# Refining a minibinder against a Pseudoalteromonas lysozyme inhibitor domain protein

A phenylalanine lends its aromatic ring to a binding site formed by strands and a helical surface on our target, a C-type lysozyme inhibitor domain-containing protein from Pseudoalteromonas. The binder is an 89-residue miniprotein. Every structure and outcome here reflects a prediction model's view of the interface, with nothing measured at the bench.

Target sequence: MRTQLLRAAIGVCMAGSAFAAQATIFTCSGVVTKVASHNGNFEVRYNSERFGAQMEPVIIYDTHTYLLGPVLKAIEAGQTSGTIYNLVIENRDGSDTRCYDGESENALIGISKKY

Starting binder: GRRRFHDLEFKSGNLTYKFFSDDDGAFVIVTDPDGNELLSIDFDLDDEFDLKAAYVYLRYIFDKIPDELLSEFISKHLKFITKVLKAMQ

Co-folded model of the target and the binder:
């Protein structure tokens, strides 16, 4: 019971800037470890290269369904050789937490091998 | 919801792939040799997003299904496969 409903309502009520809420796009790197269904979307988990720890998950939304295939391959590569990937992440609530904090449902919008 | 039991299980590389389907959808699991779930996805055939994702997943695993199991996989999951492919027309 968080402010997620209020946040969605505020986004709709802002005068045509609901989609222009300050989105921050950044790249985090790590080993992709898991993907699972989550509230009708897919939740992707990864271990950060920089911090050596599991970070807050990122979400594949329906606008980026094509990312599922690359994520499956990234998980496979992580299992077999520890391959590091870049995850391009969009924070859609305007907070600038980058790779540290996952209170927001950050979107995965790109993924590629780092090395 | 209620899922059917294992309809097909196969190995590819060091991973184990389990695929379950019924009239309403599919549930898929991939595990490592230690039994950790690397993938756990539920596909609802009434959800357009899930249908698109299911198509992506089917494309992903067709290369991984051993040739000797391919006919069994198709016949066991024919309804699911047909609905997913029909939706992508």
């Amino acid at each position: 019971m968080r402010t997620q409903l209020l946040r969605a309502a505020i986004g709709v009520c802002m005068a045509g800037s609901a989609f222009a809420a300050q989105a921050t796009i950044f790249t985090c790197s790590g080993v992709v470890t898991k993907v699972a269904s989550h509230n009708g979307n897919f939740e992707v988990r990864y271990n950060s290269e920089r911090f050596g720890a599991q970070m807050e998950p990122v979400i594949i939304y329906d606008t980026h369904t094509y990312l599922l295939g690359p994520v499956l391959k990234a998980i496979e590569a992580g299992q077999t050789s520890g391959t590091i990937y870049n995850l391009v992440i969009e924070n859609r609530d305007g907070s600038d937490t980058r790779c540290y904090d996952g209170e927001s449902e950050n979107a995965l919008i790109g993924i590629s091998k780092k090395y | 919801g209620r899922r059917r039991f294992h309809d097909l299980e196969f190995k590819s590389g060091n991973l184990t792939y389990k695929f379950f389907s019924d009239d309403d959808g599919a549930f898929v699991i991939v595990t490592d040799p230690d039994g950790n779930e690397l993938l756990s996805i539920d596909f609802d055939l009434d959800d357009e997003f899930d249908l698109k994702a299911a198509y992506v997943y089917l494309r992903y695993i067709f290369d991984k299904i051993p040739d000797e199991l391919l006919s069994e996989f198709i016949s066991k999951h024919l309804k699911f496969i047909t609905k997913v492919l029909k939706a992508m027309q």

The binder's fourth strand pairs with target V35 and S37 through backbone hydrogen bonds. Its first helix lays F49 and A53 against that phenylalanine, target F42, then passes target L68 and L72 to reach E76. Each step makes replacements in the current lead, the best design so far. Replaced residues always belong to the binder.

## Step 1: K52R/K64R

Both lysines sit on the first helix, where K52 grazes target T65 and K64 forms a salt bridge with target E76. With arginines, the modelled interface improves, and the variant becomes the current lead.

R64 keeps the bridge, while R52 rests against T65 and hydrogen-bonds to the backbone of target D62. Arginine's reach and extra hydrogen-bond donors may help at either position.

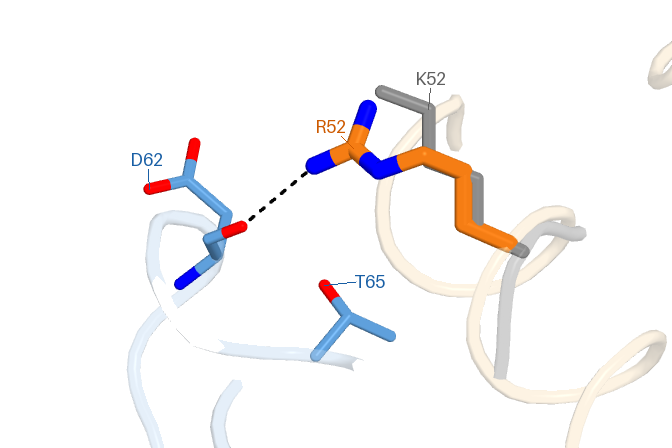
K52R beside target D62 and T65, with the old side chain gray, the new one orange and target residues blue. Only one of the repeated predictions is pictured each time, with dashes for its possible hydrogen bonds; only those that persist from model to model count as bonds in the text.

## Step 2: D42Q

D42, on the pairing strand, makes a backbone hydrogen bond with target S37. The glutamine variant is inferior by the score and is set aside.

That bond survives, so the contacts leave the loss unexplained.

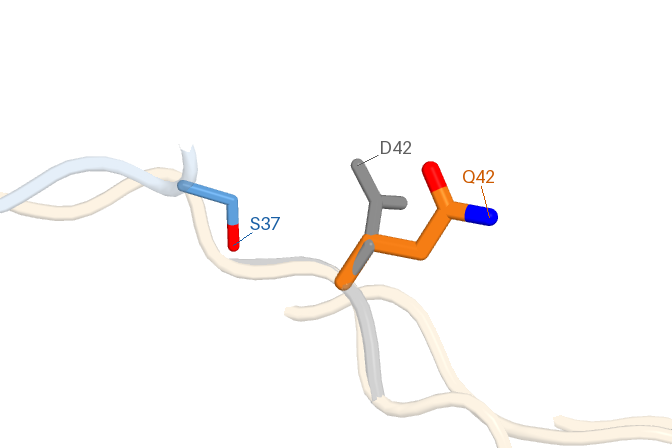
D42Q with target S37.

## Step 3: L38D/Y60M

Strand residue L38 pairs with target V35 and leans on I75 and Q79. Helix residue Y60 lies over target L72 and K73 and hydrogen-bonds to E76. The modelled interface deteriorates sharply, and the lead stands.

The variant cannot be placed reliably. Aspartate brings charge toward nonpolar I75, and methionine lacks tyrosine's ring and hydroxyl; either could be costly.

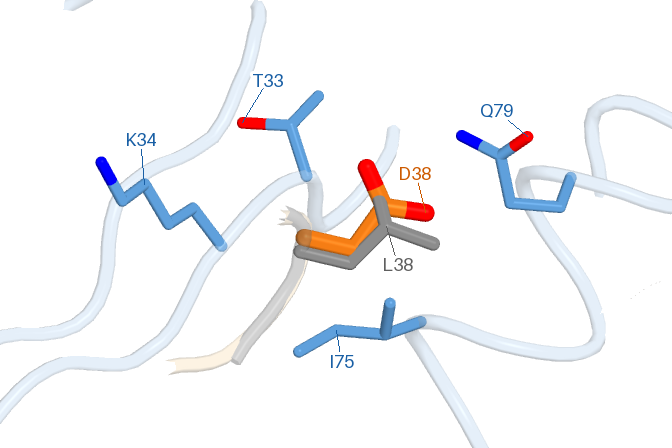
L38D, laid onto the earlier design's pose, with target T33, K34, I75 and Q79.

## Step 4: Y17Q/Y60T

Y17, on the second strand, hydrogen-bonds to target E76, as does Y60 from its place over L72. This variant is expected to be a much weaker binder and is dropped.

No dependable binding geometry emerges. Removing both rings may strip too much support from around E76, and threonine is probably too short to reach it.

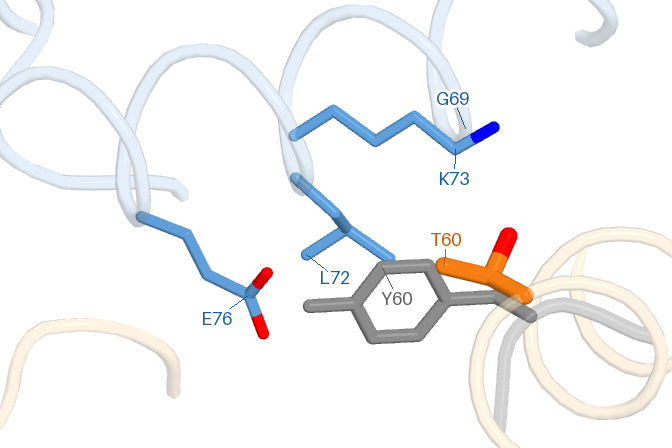
Y60T with target G69, L72, K73 and E76.

## Step 5: D34N/S40K/D50H

Loop residue D34 has no persistent target contact, S40 pairs through its backbone with target V35 and S37, and helix residue D50 brushes target F42. The result is far superior by the score, and all three replacements enter the current lead.

H50 lies against target G40 and hydrogen-bonds to its backbone. K40 preserves the pairing, and N34 stays clear. Binder L39 and F43 gain contact with target I75 and F42, respectively, while binder I41 leaves L68 and R52 trades its packing against T65 for a hydrogen bond. The histidine is a plausible contributor, but so is the overall shift toward positive charge, and neither is isolated.

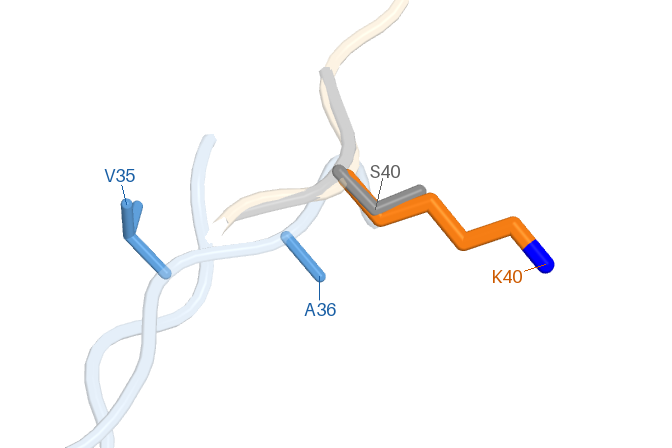
S40K with target V35 and A36.

## Step 6: L38W/A53S

L38 rests against target I75 and Q79, and helix residue A53 against target F42. The modelled interface deteriorates, so neither replacement is kept.

Both new residues retain those partners. However, binder Y17 loses its bond to target E76, L39 leaves I75, and Y57 leaves L72. Tryptophan's bulk may displace its neighbours, or serine's hydroxyl may suit the F42 ring poorly.

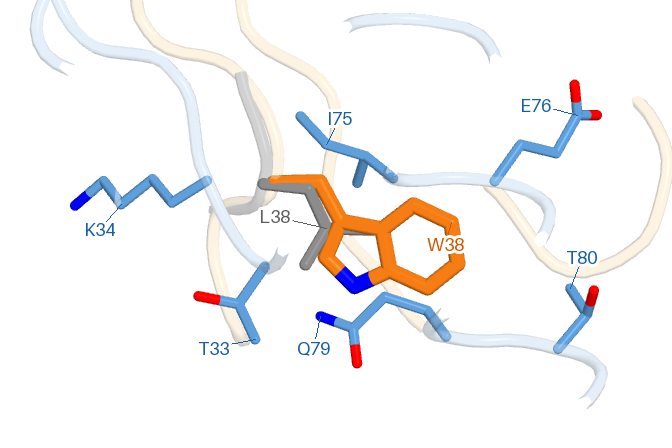
L38W with target T33, K34, I75, E76, Q79 and T80.

## Step 7: Y17H/I41E/F49N

Y17 bonds to target E76, and strand residue I41 touches target F42. Helix residue F49 nestles among target N41, F42, Y61, D62 and T65. A much weaker binder is predicted, leaving the lead unchanged.

The complex has no trustworthy arrangement. A charge and a small amide replace the nonpolar cover of F42, a likely penalty, although Y17H may contribute.

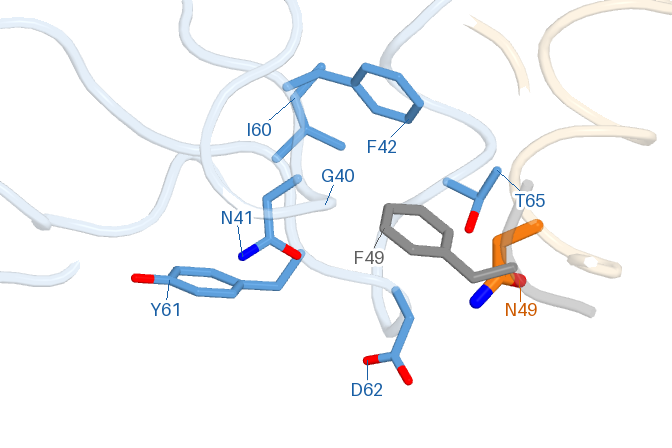
F49N, laid onto the earlier design's pose, with target G40, N41, F42, I60, Y61, D62 and T65.

## Step 8: H50L/Y60H

H50 bonds to the backbone of target G40, while Y60 contacts target L72 and E76. By the score, the variant is markedly inferior, and it is discarded.

L50 touches F42, but its side chain cannot hydrogen-bond to G40. H60 still contacts L72 and bonds to E76, though with a smaller ring, and binder R52 loses its bond to target T65. Lost hydrogen bonds and reduced coverage may both matter.

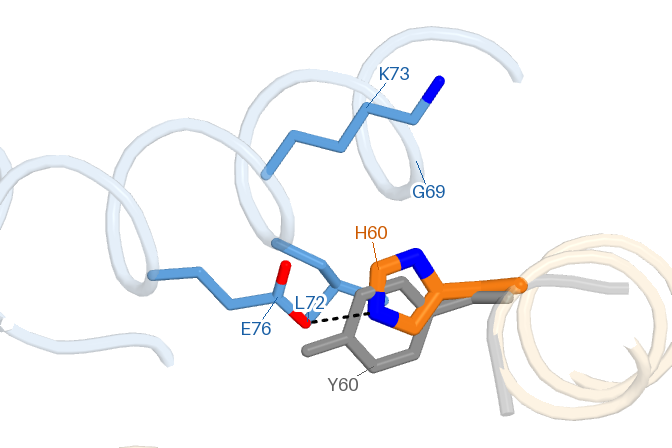
Y60H with target G69, L72, K73 and E76.

## Step 9: R52L/R64Y

R52 hydrogen-bonds to target T65 and the D62 backbone, and R64 bridges to target E76. The modelled interface deteriorates severely, and the arginines stay.

The binder's placement becomes uncertain. Leucine offers no side-chain donor and tyrosine no positive charge, so polar anchoring probably suffers at both positions.

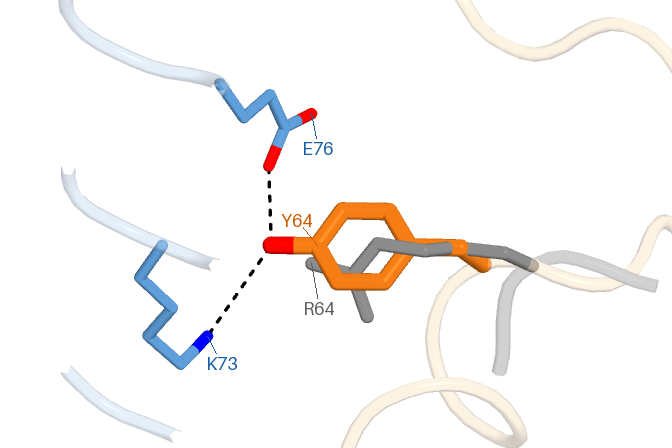
R64Y with target K73 and E76.

## Step 10: D32I/F49L

Loop residue D32 only skims target Q79, whereas F49 fills the space by target F42 and Y61. Predicted binding is far weaker, and the lead is retained.

No reliable complex is found. Leucine is nonpolar but not flat, hinting that shape matters at 49. Isoleucine could also disturb the binder's loop.

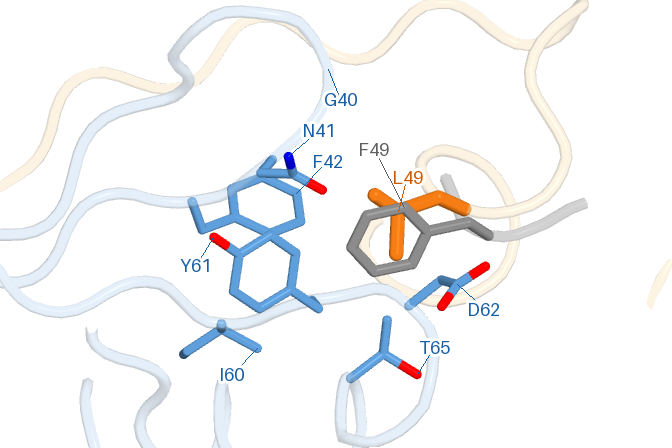
F49L with target G40, N41, F42, I60, Y61, D62 and T65.

## Step 11: N14S/L39E/F49D

Loop residue N14 makes no lasting contact. Strand residue L39 touches target V35, L72 and I75, and F49 adjoins target F42 and D62. This combination is far inferior by the score and goes no further.

Its position on the target is unresolved. Glutamate would face a hydrophobic patch and aspartate would approach acidic D62, both plausible penalties.

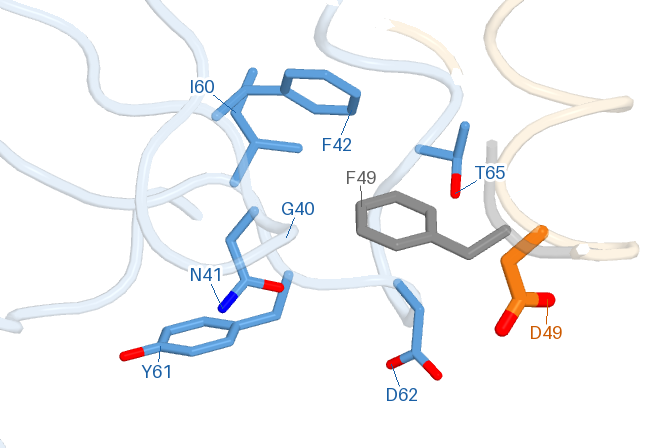
F49D, laid onto the earlier design's pose, with target G40, N41, F42, I60, Y61, D62 and T65.

## Step 12: L39V

L39, against target V35, L72 and I75, is now replaced alone. The modelled interface improves, making this the current lead.

V39 keeps V35 and L72 but gives up I75, and binder I41 regains target L68. Valine suits strands, and its compact side chain may let the neighbouring residues settle more closely.

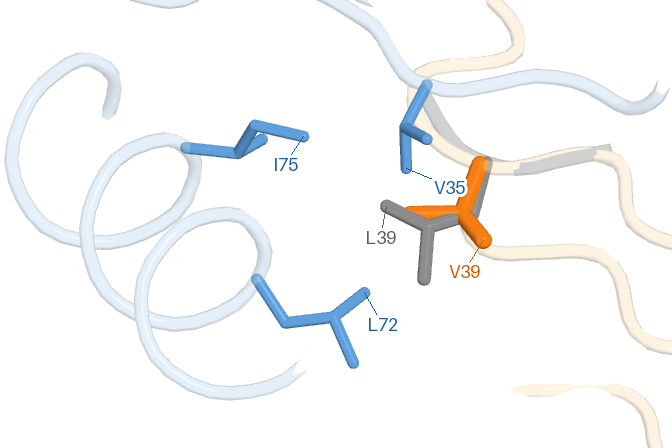
L39V with target V35, L72 and I75.

## Step 13: V39Y/D42H/Y60L

V39 touches target V35 and L72, D42 bonds to target S37, and Y60 spans target L72, K73 and E76. The variant is expected to be a far weaker binder and is not adopted.

Y39 adds I75 and a bond to the L68 backbone, and H42 keeps the S37 bond. L60 touches G69, L72 and K73 but cannot bond to E76. Binder I41 and F43 both leave target L68, and R52 loses its T65 bond. Crowding at 39 and the missing hydroxyl at 60 may outweigh the new contacts.

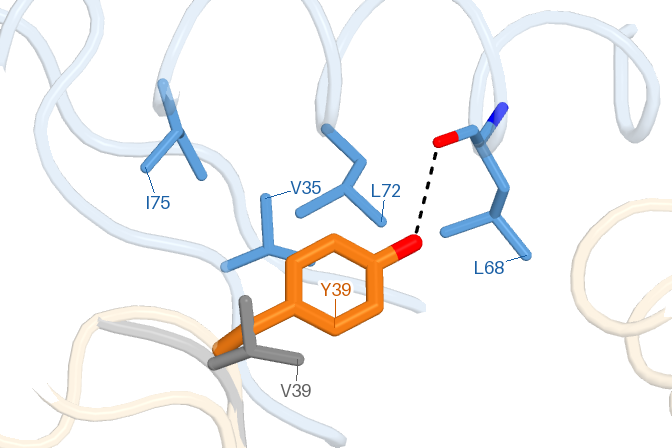
V39Y with target V35, L68, L72 and I75.

## Step 14: Y17R/F43T/R52T

Y17 bonds to target E76, strand residue F43 covers target F42 and L68, and R52 bonds to target D62 and T65. A large deterioration of the modelled interface follows, so the lead holds.

R17 gains a salt bridge with E76, but T43 has no stable target contact and T52 merely rests against T65. The bridge apparently cannot offset the lost cover and hydrogen bonds.

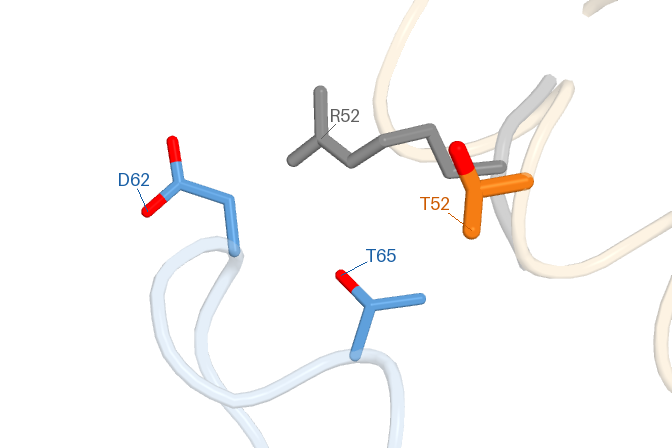
R52T with target D62 and T65.

## Step 15: L38M/R52K

L38 lies against target I75 and Q79, while R52 bonds to target D62 and T65. The score is essentially unchanged, and the lead remains.

Methionine reproduces leucine's contacts, while lysine only grazes T65. Unless the two effects cancel, the R52 hydrogen bonds are dispensable here, which cautions against crediting them for step 1.

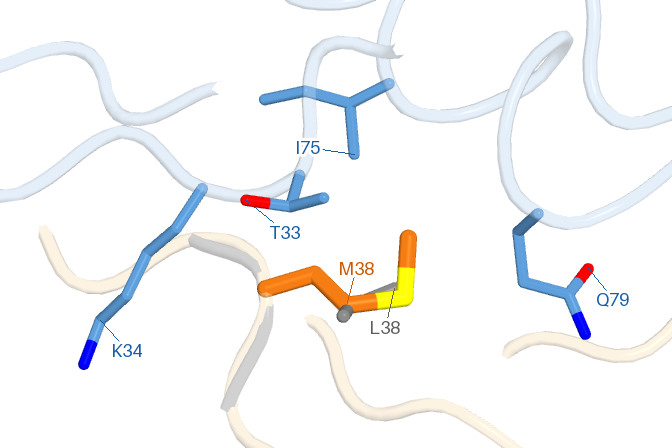
L38M with target T33, K34, I75 and Q79.

## Step 16: K40Y/A53Y

K40 pairs with target V35 and S37, and A53 touches target F42. The variant proves far inferior by the score and is left behind.

Y40 maintains the pairing. Y53 contacts target F42, I60, T65 and L68 and bonds to the I60 and Y61 backbones. Yet binder F49 loses target F42, F43 loses L68, and R52 loses its D62 bond. The large ring seems to displace established contacts, although losing the charge at 40 may also count.

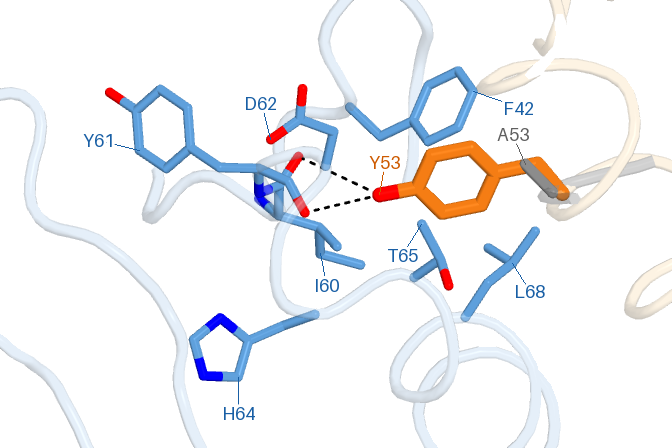
A53Y with target F42, I60, Y61, D62, H64, T65 and L68.

## Step 17: D42Y/F49H/A53G

D42 bonds to target S37, while F49 and A53 both meet target F42. The modelled interface holds about level, and the lead is kept.

Y42 retains the backbone bond. H49 keeps phenylalanine's partners, adds target I60, and hydrogen-bonds to N41, T65 and the I60 backbone. G53 makes only glancing contacts, and binder Y17 loses its bond to target E76. Histidine's flat ring may preserve the fit at 49, with its new bonds offsetting losses elsewhere.

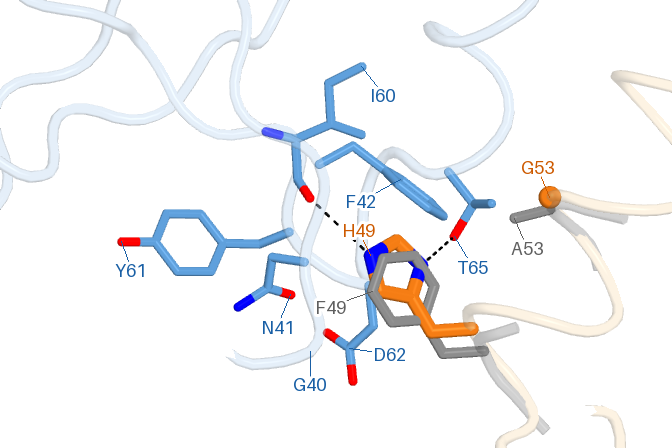
F49H/A53G with target G40, N41, F42, I60, Y61, D62 and T65.

## The resulting design

The best design is the lead from step 12, carrying D34N/L39V/S40K/D50H/K52R/K64R. It is far superior to the start by the score, and its interface is predicted with confidence.

Final binder: GRRRFHDLEFKSGNLTYKFFSDDDGAFVIVTDPNGNELVKIDFDLDDEFHLRAAYVYLRYIFDRIPDELLSEFISKHLKFITKVLKAMQ

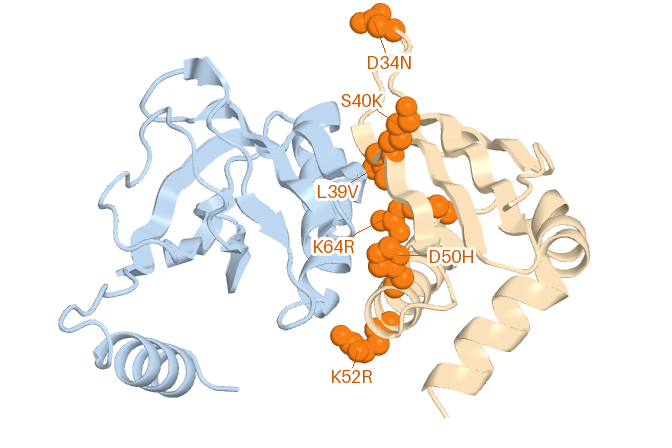
The whole final complex, with the target pale blue, the binder pale orange and side chains that differ from the start as orange spheres.

## What the target wants

The predictions favor a binder strand, residues 38 to 42, paired with target V35 and S37. Leucine or methionine suits 38, and compact valine suits 39. Nonpolar I41 and F43 cover target F42 and L68.

Along the binder's helix, they favor a flat ring at 49, either phenylalanine or possibly histidine, and a small residue at 53. Histidine at 50 reaches the target G40 backbone, and arginine or lysine serves at 52. V56 and Y57 cover target L68 and L72. Target E76 is best met by tyrosine at 60 and a positive side chain at 64, with further support from Y17.

The predictions discourage acidic residues at 38, 39, 41 and 49, bulky rings at 38, 39 and 53, glutamine at 42, and giving up Y60. Most of this evidence comes from combined replacements, so individual preferences remain inferences.